# An antibody Fv against a phytoplasma DnaB-like N-terminal domain

The binder covers a surface of helices and loops, with hydrophobic side chains bordered by charged ones, on the DNA helicase DnaB-like N-terminal domain-containing protein of Phytoplasma. The structures and binding outcomes described here are computed, not measured.

Target sequence: MIEAERALLGVVLLNPKIISLVFNEITETDFYSPHHKYIFKAMKTLHQNNKEIDYVSISAILENEKLLKQIGGIDYLNELSYSMPSPRHLETYIDLIKETSLKR

Starting Fv: VH: QVQLQESGPGLVKPSETLSLTCTVSGGSIVNPRIEWGWIRQPPGKGLEWIGSIYLGKSTEYNPSLKSRVTISVDTSKNQFSLKMNSMTAADTAVYYCARLDLLDTDDPSLNPGFEIAYWGQGTLVTVSS VL: QSALTQPPSVSGAPGQRVAISCTGSSANIGKGYYVHWYQQLPRTAPKLLIYGNSNRASGVPDRFSGSQSGTSASLVITGLQPEDEADYFCQSYDNSLPAEVFGTGTKVTVL

Co-folded model of the target and the binder:
């Protein structure tokens, strides 16, 4: 469950343009982890404002909202991409997150 | 211009391990829009995907081969490799290394996928006593 | 036991139209995974012909076209030429295996 959330966010960090497909399927409320809700919402804000999604831009939004330290700083964002999750599994991660969300 | 060159033995004895290397020129092996893969073709037969590796860490293997296959990357040499244990006569084939390119989409009815944009020339591996 | 099935062979005279089907399932083509096509000339490596269902690779003549509908795909060659005599393979991703899967292959013969 939480591993699928980490993998999804990692896929977006490595391939930010894929986020538009993700937004068609899930919202921040589908995430179990509050930290992942914050990160995903920051990604959504950047996307909606036609801004680049990267470690710097996400960190800036979270810092401004006083949430960056809470999620573990920029080090946690780096950790999300460390496993090098491939975009080939995107639908599987989305499905797992949606299924878990519906059970809640 | 990206080029892929397979290297390794053409003859392997039964039960031994096949070890092949692919040298990549004309581009970096570390790229988030690319996977590096191996495909084989028994003589006169069809193509079989063996597996691929993403960013030197994340691997996916054909379930029929997964128990005996390892794909790895050496970024310092711009190479990736295949090891296949417990070779049998059924493993006699031409082995291709390949570059798989990400084709993403914003169409909700479609999924991201990988096309095989570049193929090596292939190397025949014969498994014989 | 291929997840993608193609006719073993098709043939046509020069100038004619041939079509090659690639029949998949709801776990691959029908789930929205792209179909790619490869041409393999005798004694050579395959090369990319069509990607993303319908896009021609660089240098591929416009007499080659691809399409997808439901769980199946099709490669069409119009104005068939002698140099088109080759084996053709489709490829997709099967989410249920999971694996990249190739079609069974089709030999095109130019009469």
């Amino acid at each position: 469950m939480i591993e699928a959330e980490r993998a999804l966010l990692g896929v977006v960090l490595l391939n930010p343009k894929i986020i538009s497909l993700v937004f068609n399927e899930i919202t921040e409320t589908d995430f179990y982890s509050p930290h992942h809700k914050y990160i995903f919402k920051a990604m959504k804000t950047l996307h909606q404002n036609n801004k680049e999604i990267d470690y710097v831009s996400i960190s800036a939004i979270l810092e401004n909202e006083k949430l960056l330290k809470q999620i573990g700083g920029i080090d946690y964002l780096n950790e999300l991409s460390y496993s090098m999750p491939s975009p080939r599994h995107l639908e599987t991660y989305i499905d797992l997150i949606k299924e878990t969300s519906l059970k809640r | 211009q990206v080029q892929l060159q397979e290297s390794g033995p053409g003859l392997v004895k039964p039960s031994e391990t096949l070890s092949l290397t692919c040298t990549v020129s004309g581009g970096s092996i570390v790229n988030p829009r690319i996977e590096w893969g191996w495909i084989r073709q028994p003589p006169g037969k069809g193509l079989e995907w063996i597996g691929s590796i993403y960013l030197g860490k994340s691997t996916e293997y054909n379930p029929s081969l997964k128990s005996r296959v390892t794909i790895s990357v050496d970024t310092s040499k711009n190479q990736f490799s295949l090891k296949m244990n417990s070779m049998t006569a059924a493993d006699t084939a031409v082995y291709y290394c390949a570059r798989l390119d990400l084709l993403d989409t914003d169409d909700p009815s479609l999924n991201p996928g990988f096309e095989i944009a570049y193929w090596g020339q292939g190397t025949l591996v014969t498994v014989s006593s | 036991q291929s997840a993608l099935t193609q006719p073993p062979s098709v043939s046509g005279a020069p100038g004619q139209r041939v079509a090659i089907s690639c029949t998949g399932s709801s776990a691959n083509i029908g789930k929205g995974y792209y179909v790619h096509w490869y041409q393999q000339l005798p004694r050579t490596a395959p090369k990319l012909l069509i990607y993303g269902n319908s896009n021609r690779a660089s240098g591929v003549p416009d007499r080659f076209s691809g399409s997808q509908s439901g769980t199946s795909a099709s490669l069409v060659i119009t104005g068939l030429q002698p140099e088109d005599e080759a084996d053709y393979f489709c490829q997709s991703y099967d989410n249920s295996l999971p694996a990249e899967v190739f079609g069974t292959g089709t030999k095109v013969t130019v009469l």

Numbering is sequential along each chain. Binder residues carry VH or VL, and all others belong to the target. Each trial tests a swap against the baseline, the best design so far.

## The helix at Glu91

With VL p.Tyr33Arg, the predicted hold on the target tightens. In CDR1, a hydrogen bond to Glu91 becomes a salt bridge, and VL Asn95 gains a hydrogen bond to the same glutamate. A positive charge plausibly suits this acidic spot better than a neutral hydroxyl. The swap joins the baseline.

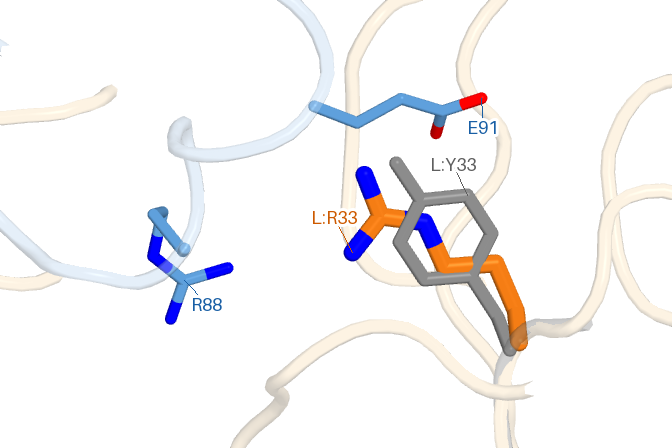
VL p.Tyr33Arg near Arg88 and Glu91, with the old side chain gray, the new one orange and target residues blue. Throughout, dashed lines are the polar contacts of just the one model drawn; the description keeps to bonds found in a majority of the models.

## VH CDR3 beside Pro87 and Asn24

The computed verdict on VH p.Leu102His is strongly detrimental. Histidine rests on Pro87 as leucine does, but the loop's other contacts change. VH Pro112 leaves Ile18 and Leu21 and VH Asn111 leaves Glu91, while VH Leu110 settles against Leu21, Leu90 and Glu91. A flat, polar ring may fit here less well than a branched aliphatic chain.

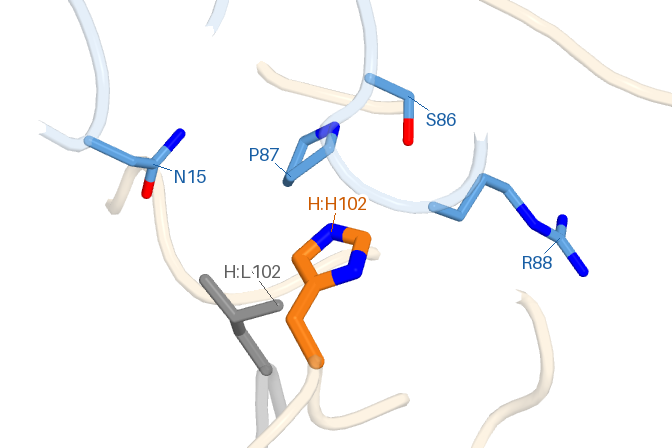
VH p.Leu102His with Asn15, Ser86, Pro87 and Arg88.

Taken alone, VH p.Leu102Phe is expected to bind less tightly than the baseline. The ring keeps Pro87 and reaches Ile18, but VH Asn111 loses Glu91 and VH Pro112 loses Lle90's side chain. Since a nonpolar ring also falls short, shape probably matters as well as polarity.

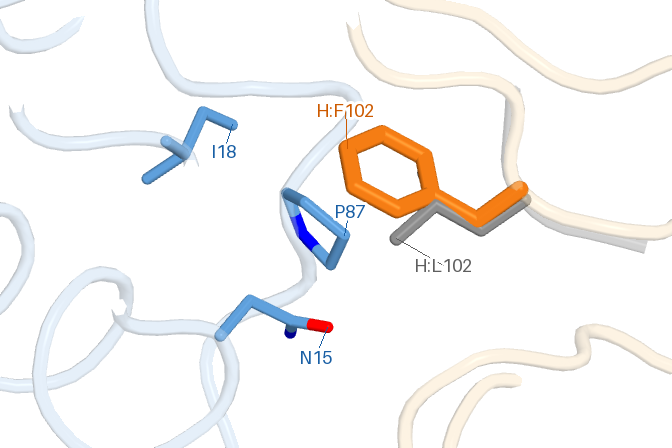
VH p.Leu102Phe with Asn15, Ile18 and Pro87.

With VH p.Pro108Ala, the modelled hold loosens. Proline lies against Asn24, whereas alanine finds no lasting partner. VH Asp104 gains a salt bridge to Lys17, but VH Pro112 loses Leu21 and VL Asn95 loses Glu91. Proline may supply both contact surface and loop rigidity.

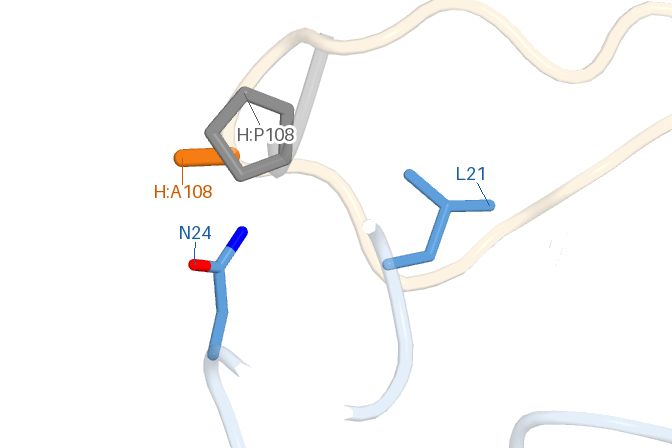
VH p.Pro108Ala with Leu21 and Asn24.

## The Met84–Pro87 loop and the neighboring hydrophobic patch

For VH p.Tyr54Asn, the prediction is sharply unfavorable. This CDR2 tyrosine spans Met84, Pro85, Ser86 and Pro87 and hydrogen-bonds to Asn15. Asparagine reaches just Met84, touching it and bonding to its backbone. VH Pro32, VH Leu55 and VH Lys57 also lose contacts. A small amide apparently cannot replace the broad aromatic face.

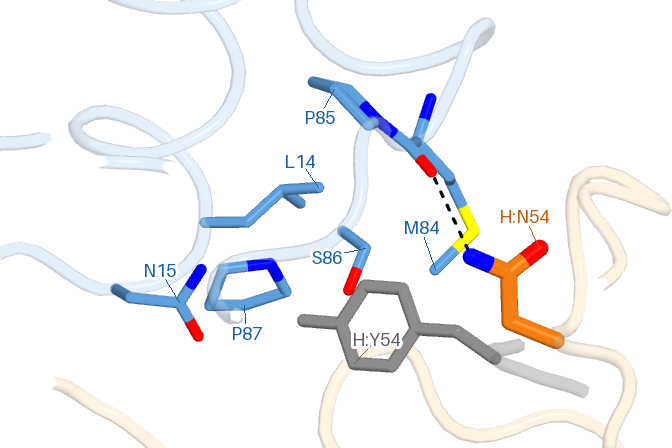
VH p.Tyr54Asn with Leu14, Asn15 and Met84 through Pro87.

On its own, VH p.Pro112Ile is predicted to bind more tightly than the baseline. In CDR3, proline contacts Ile18, Leu21 and Leu90. Isoleucine gives up Leu21, keeps the others and adds Val11, Pro87 and Arg88, probably because its branched chain fills this largely hydrophobic patch better.

The binder also shifts. VH Pro32 meets Tyr82, and VH Arg33 lies against Leu14 and hydrogen-bonds to its backbone. The original hydrogen bonds from VH Pro32 and VH Tyr54 to Asn15, and from VH Glu35 to Ser86, disappear. This swap is carried forward alongside VL p.Tyr33Arg.

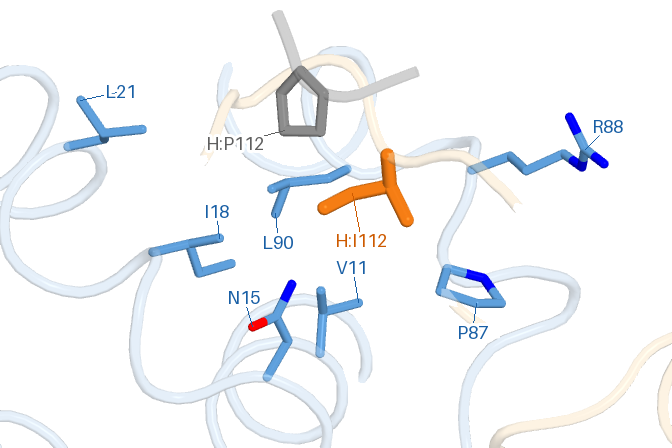
VH p.Pro112Ile with Val11, Asn15, Ile18, Leu21, Pro87, Arg88 and Leu90.

## Leu14, Lys17 and Arg88

With VH p.Asp104Gln, the predicted hold is essentially unchanged, so the baseline stays. This CDR3 position trades a salt bridge with Lys17 for a hydrogen bond to the Leu14 backbone, and VL Tyr93 loses Arg88. One polar contact seems able to stand in for the other.

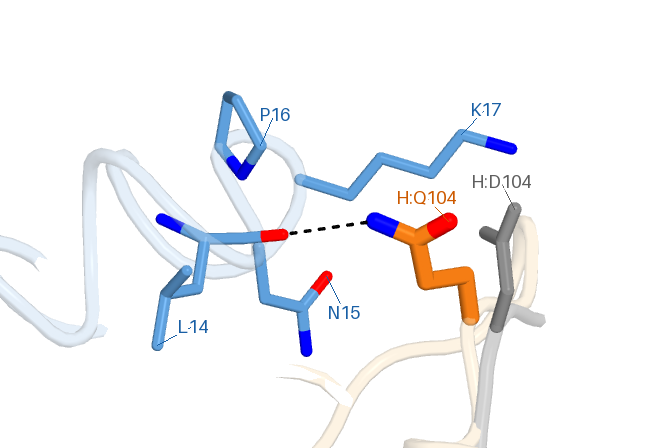
VH p.Asp104Gln with Leu14, Asn15, Pro16 and Lys17.

The computed verdict on VH p.Arg33Met is severely detrimental. Methionine's side chain cannot donate the hydrogen bond that this CDR1 arginine makes to the Leu14 backbone, and it merely grazes Asn15. The binder shifts, recovering the original bonds to Asn15 and Ser86 while VH Pro32 leaves Leu14 and Tyr82. Arginine likely helps anchor the baseline pose.

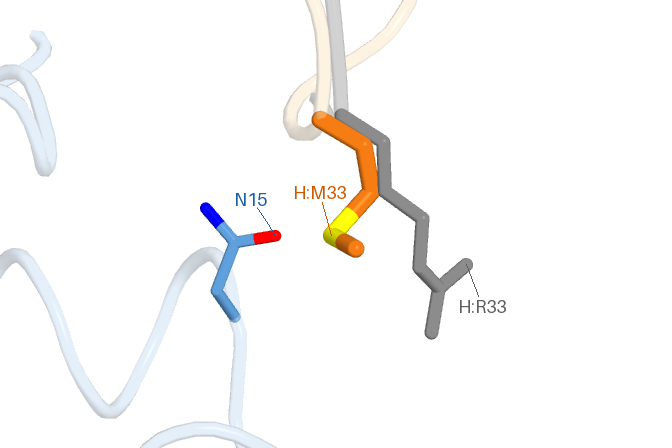
VH p.Arg33Met near Asn15, with the old binder laid onto the new pose.

By itself, VH p.Leu103Phe is expected to bind far less tightly than the baseline. This CDR3 leucine only brushes Asn15, and phenylalanine has no steady contact. Yet the pose moves, pulling VH Pro32 and VH Arg33 from Leu14. Direct contacts explain little, though the ring's bulk may disturb the loop.

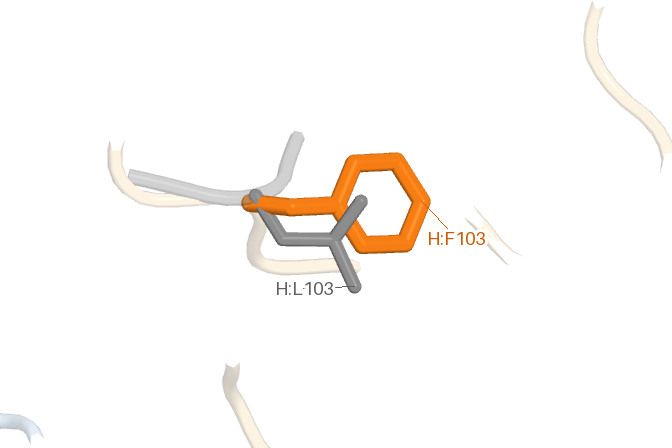
VH p.Leu103Phe, with the old binder laid onto the new pose and no target residue close enough to draw.

With VH p.Glu35Lys, the modelled hold loosens drastically. Glutamate in CDR1 forms a salt bridge with Arg88, so lysine would plausibly bring like charges together. The variant yields no reliable placement, leaving its contacts unknown.

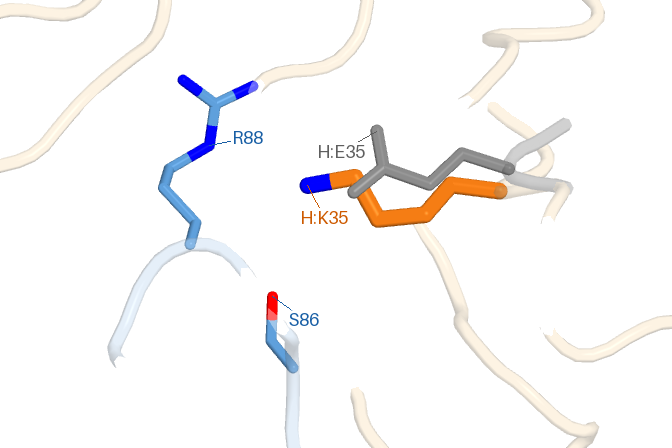
VH p.Glu35Lys with Ser86 and Arg88.

The computed verdict on VH p.Leu103Ile is inconsequential, and the swap is not retained. Slight contact with Asn15 becomes a hydrogen bond through the binder's backbone, while VL Tyr93 loses Arg88. Together with the phenylalanine result, this suggests room for a leucine-sized aliphatic chain but not a large ring.

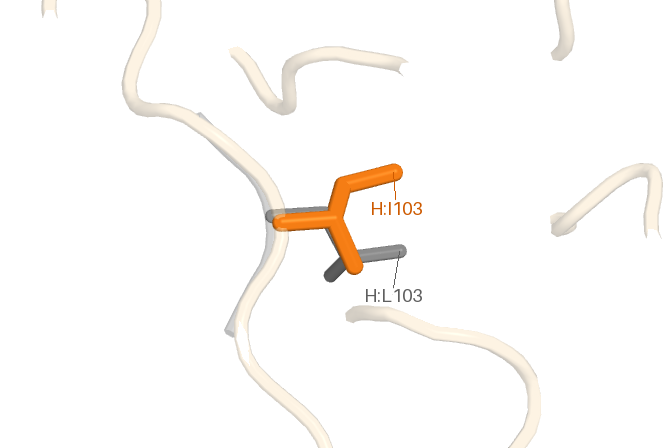
VH p.Leu103Ile, with no target residue close enough to draw.

## VH CDR2 and CDR3 around Pro85 and Pro87

Taken alone, VH p.Ser58Val is predicted to bind much less tightly than the baseline. The CDR2 serine hydrogen-bonds to the Pro85 backbone, while valine, lacking a hydroxyl, only skims Ser83 and Met84. The pose shifts, restoring the original Asn15 and Ser86 bonds and detaching VH Arg33 from Leu14. The serine bond probably helps position the binder.

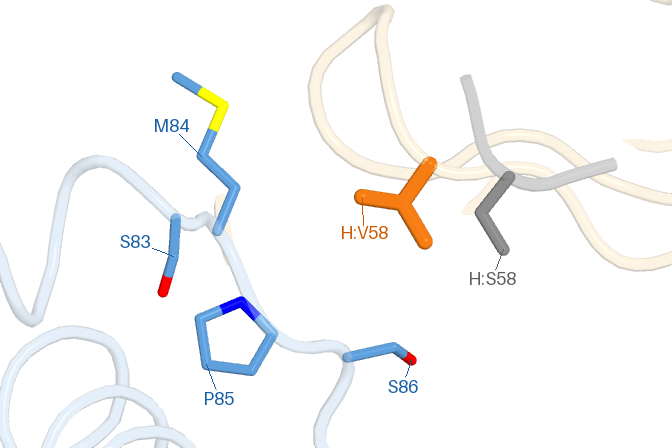
VH p.Ser58Val with Ser83, Met84, Pro85 and Ser86.

With VH p.Thr105Gln, the predicted hold loosens greatly. In CDR3, marginal contact with Lys17 gives way to marginal contact with Leu21. The binder moves, and VH Pro32 and VH Arg33 again lose Leu14. The residue's own contacts do not explain so large an effect.

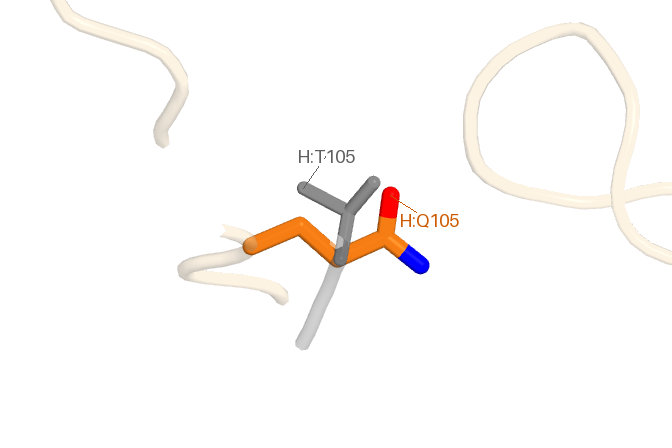
VH p.Thr105Gln, with the old binder laid onto the new pose and no target residue close enough to draw.

Retested with VH Ile112 present, VH p.Leu102Phe is computed to be strongly detrimental. Leucine now touches both Leu14 and Pro87, and phenylalanine exchanges Leu14 for Ile18. The pose shifts and the CDR1 contacts with Leu14 are lost. The larger penalty may reflect leucine's added role in the baseline pose.

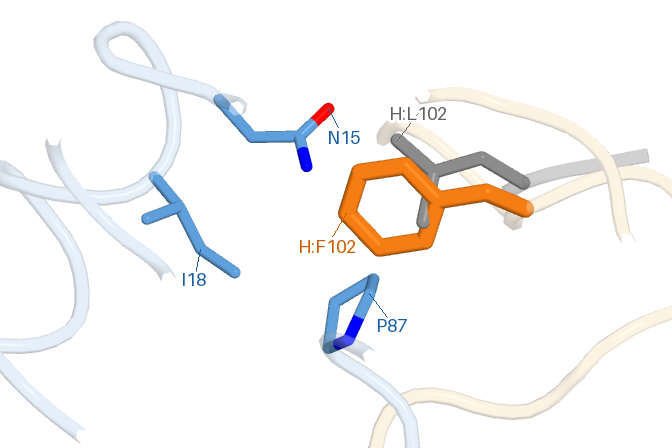
VH p.Leu102Phe with Asn15, Ile18 and Pro87, the old binder laid onto the new pose.

On its own, VH p.Phe114Leu is expected to bind far less tightly than the baseline. The CDR3 ring covers Pro87 and Arg88, whereas leucine keeps only Arg88. The binder shifts, and although VH Ser52 gains a hydrogen bond to Arg88, CDR1 again loses Leu14. Bridging both residues seems to need the larger, flatter side chain.

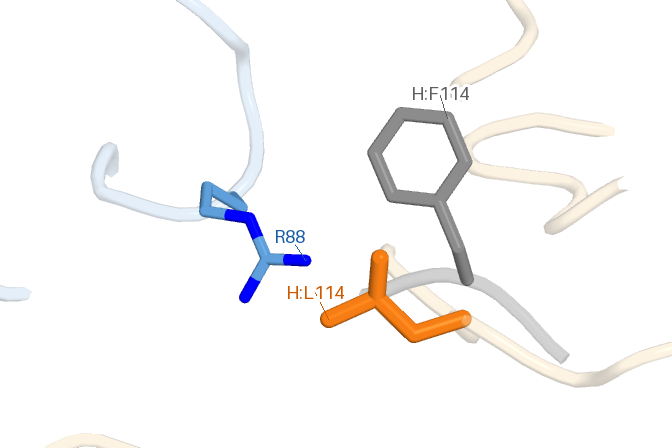
VH p.Phe114Leu near Arg88, with the old binder laid onto the new pose.

## The complete interface

The best design is VL p.Tyr33Arg + VH p.Pro112Ile. Its interface is confidently modelled, and its predicted binding is far better than at the start. The VL Arg33 salt bridge to Glu91 is not among its final contacts, however.

Final Fv: VH: QVQLQESGPGLVKPSETLSLTCTVSGGSIVNPRIEWGWIRQPPGKGLEWIGSIYLGKSTEYNPSLKSRVTISVDTSKNQFSLKMNSMTAADTAVYYCARLDLLDTDDPSLNIGFEIAYWGQGTLVTVSS VL: QSALTQPPSVSGAPGQRVAISCTGSSANIGKGRYVHWYQQLPRTAPKLLIYGNSNRASGVPDRFSGSQSGTSASLVITGLQPEDEADYFCQSYDNSLPAEVFGTGTKVTVL

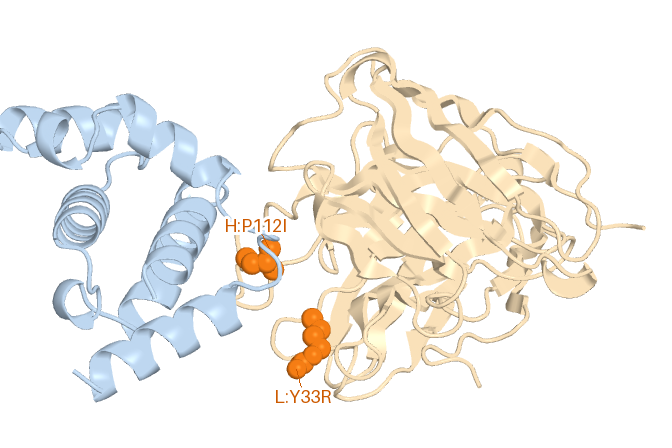
The final complex, with the target pale blue, the binder pale orange and the side chains that differ from the start as orange spheres.

The predictions favor branched aliphatic chains on the hydrophobic surface: VH Ile112 among Val11, Ile18, Pro87 and Leu90, and VH Leu102 against Leu14 and Pro87. They favor aromatic rings at VH Tyr54 and VH Phe114, which cover the Met84–Arg88 loop, and proline at VH 108, which ends up against Lys17, Ile18 and Leu21.

Among polar residues, they favor VH Arg33 and VH Ser58 as hydrogen-bond donors to the target backbone, and acidic VH Glu35 opposite Arg88. Arginine at VL 33 is preferred to tyrosine, at least in the starting pose. VH 104 tolerates glutamine, and VH 103 isoleucine.

The predictions argue against rings at VH 102 or VH 103, lysine at VH 35, glutamine at VH 105, smaller replacements for the two aromatics, and removal of either donor. Added contacts alone are a poor guide, since several variants with much weaker predicted binding regain bonds to Asn15 and Ser86 while losing Leu14.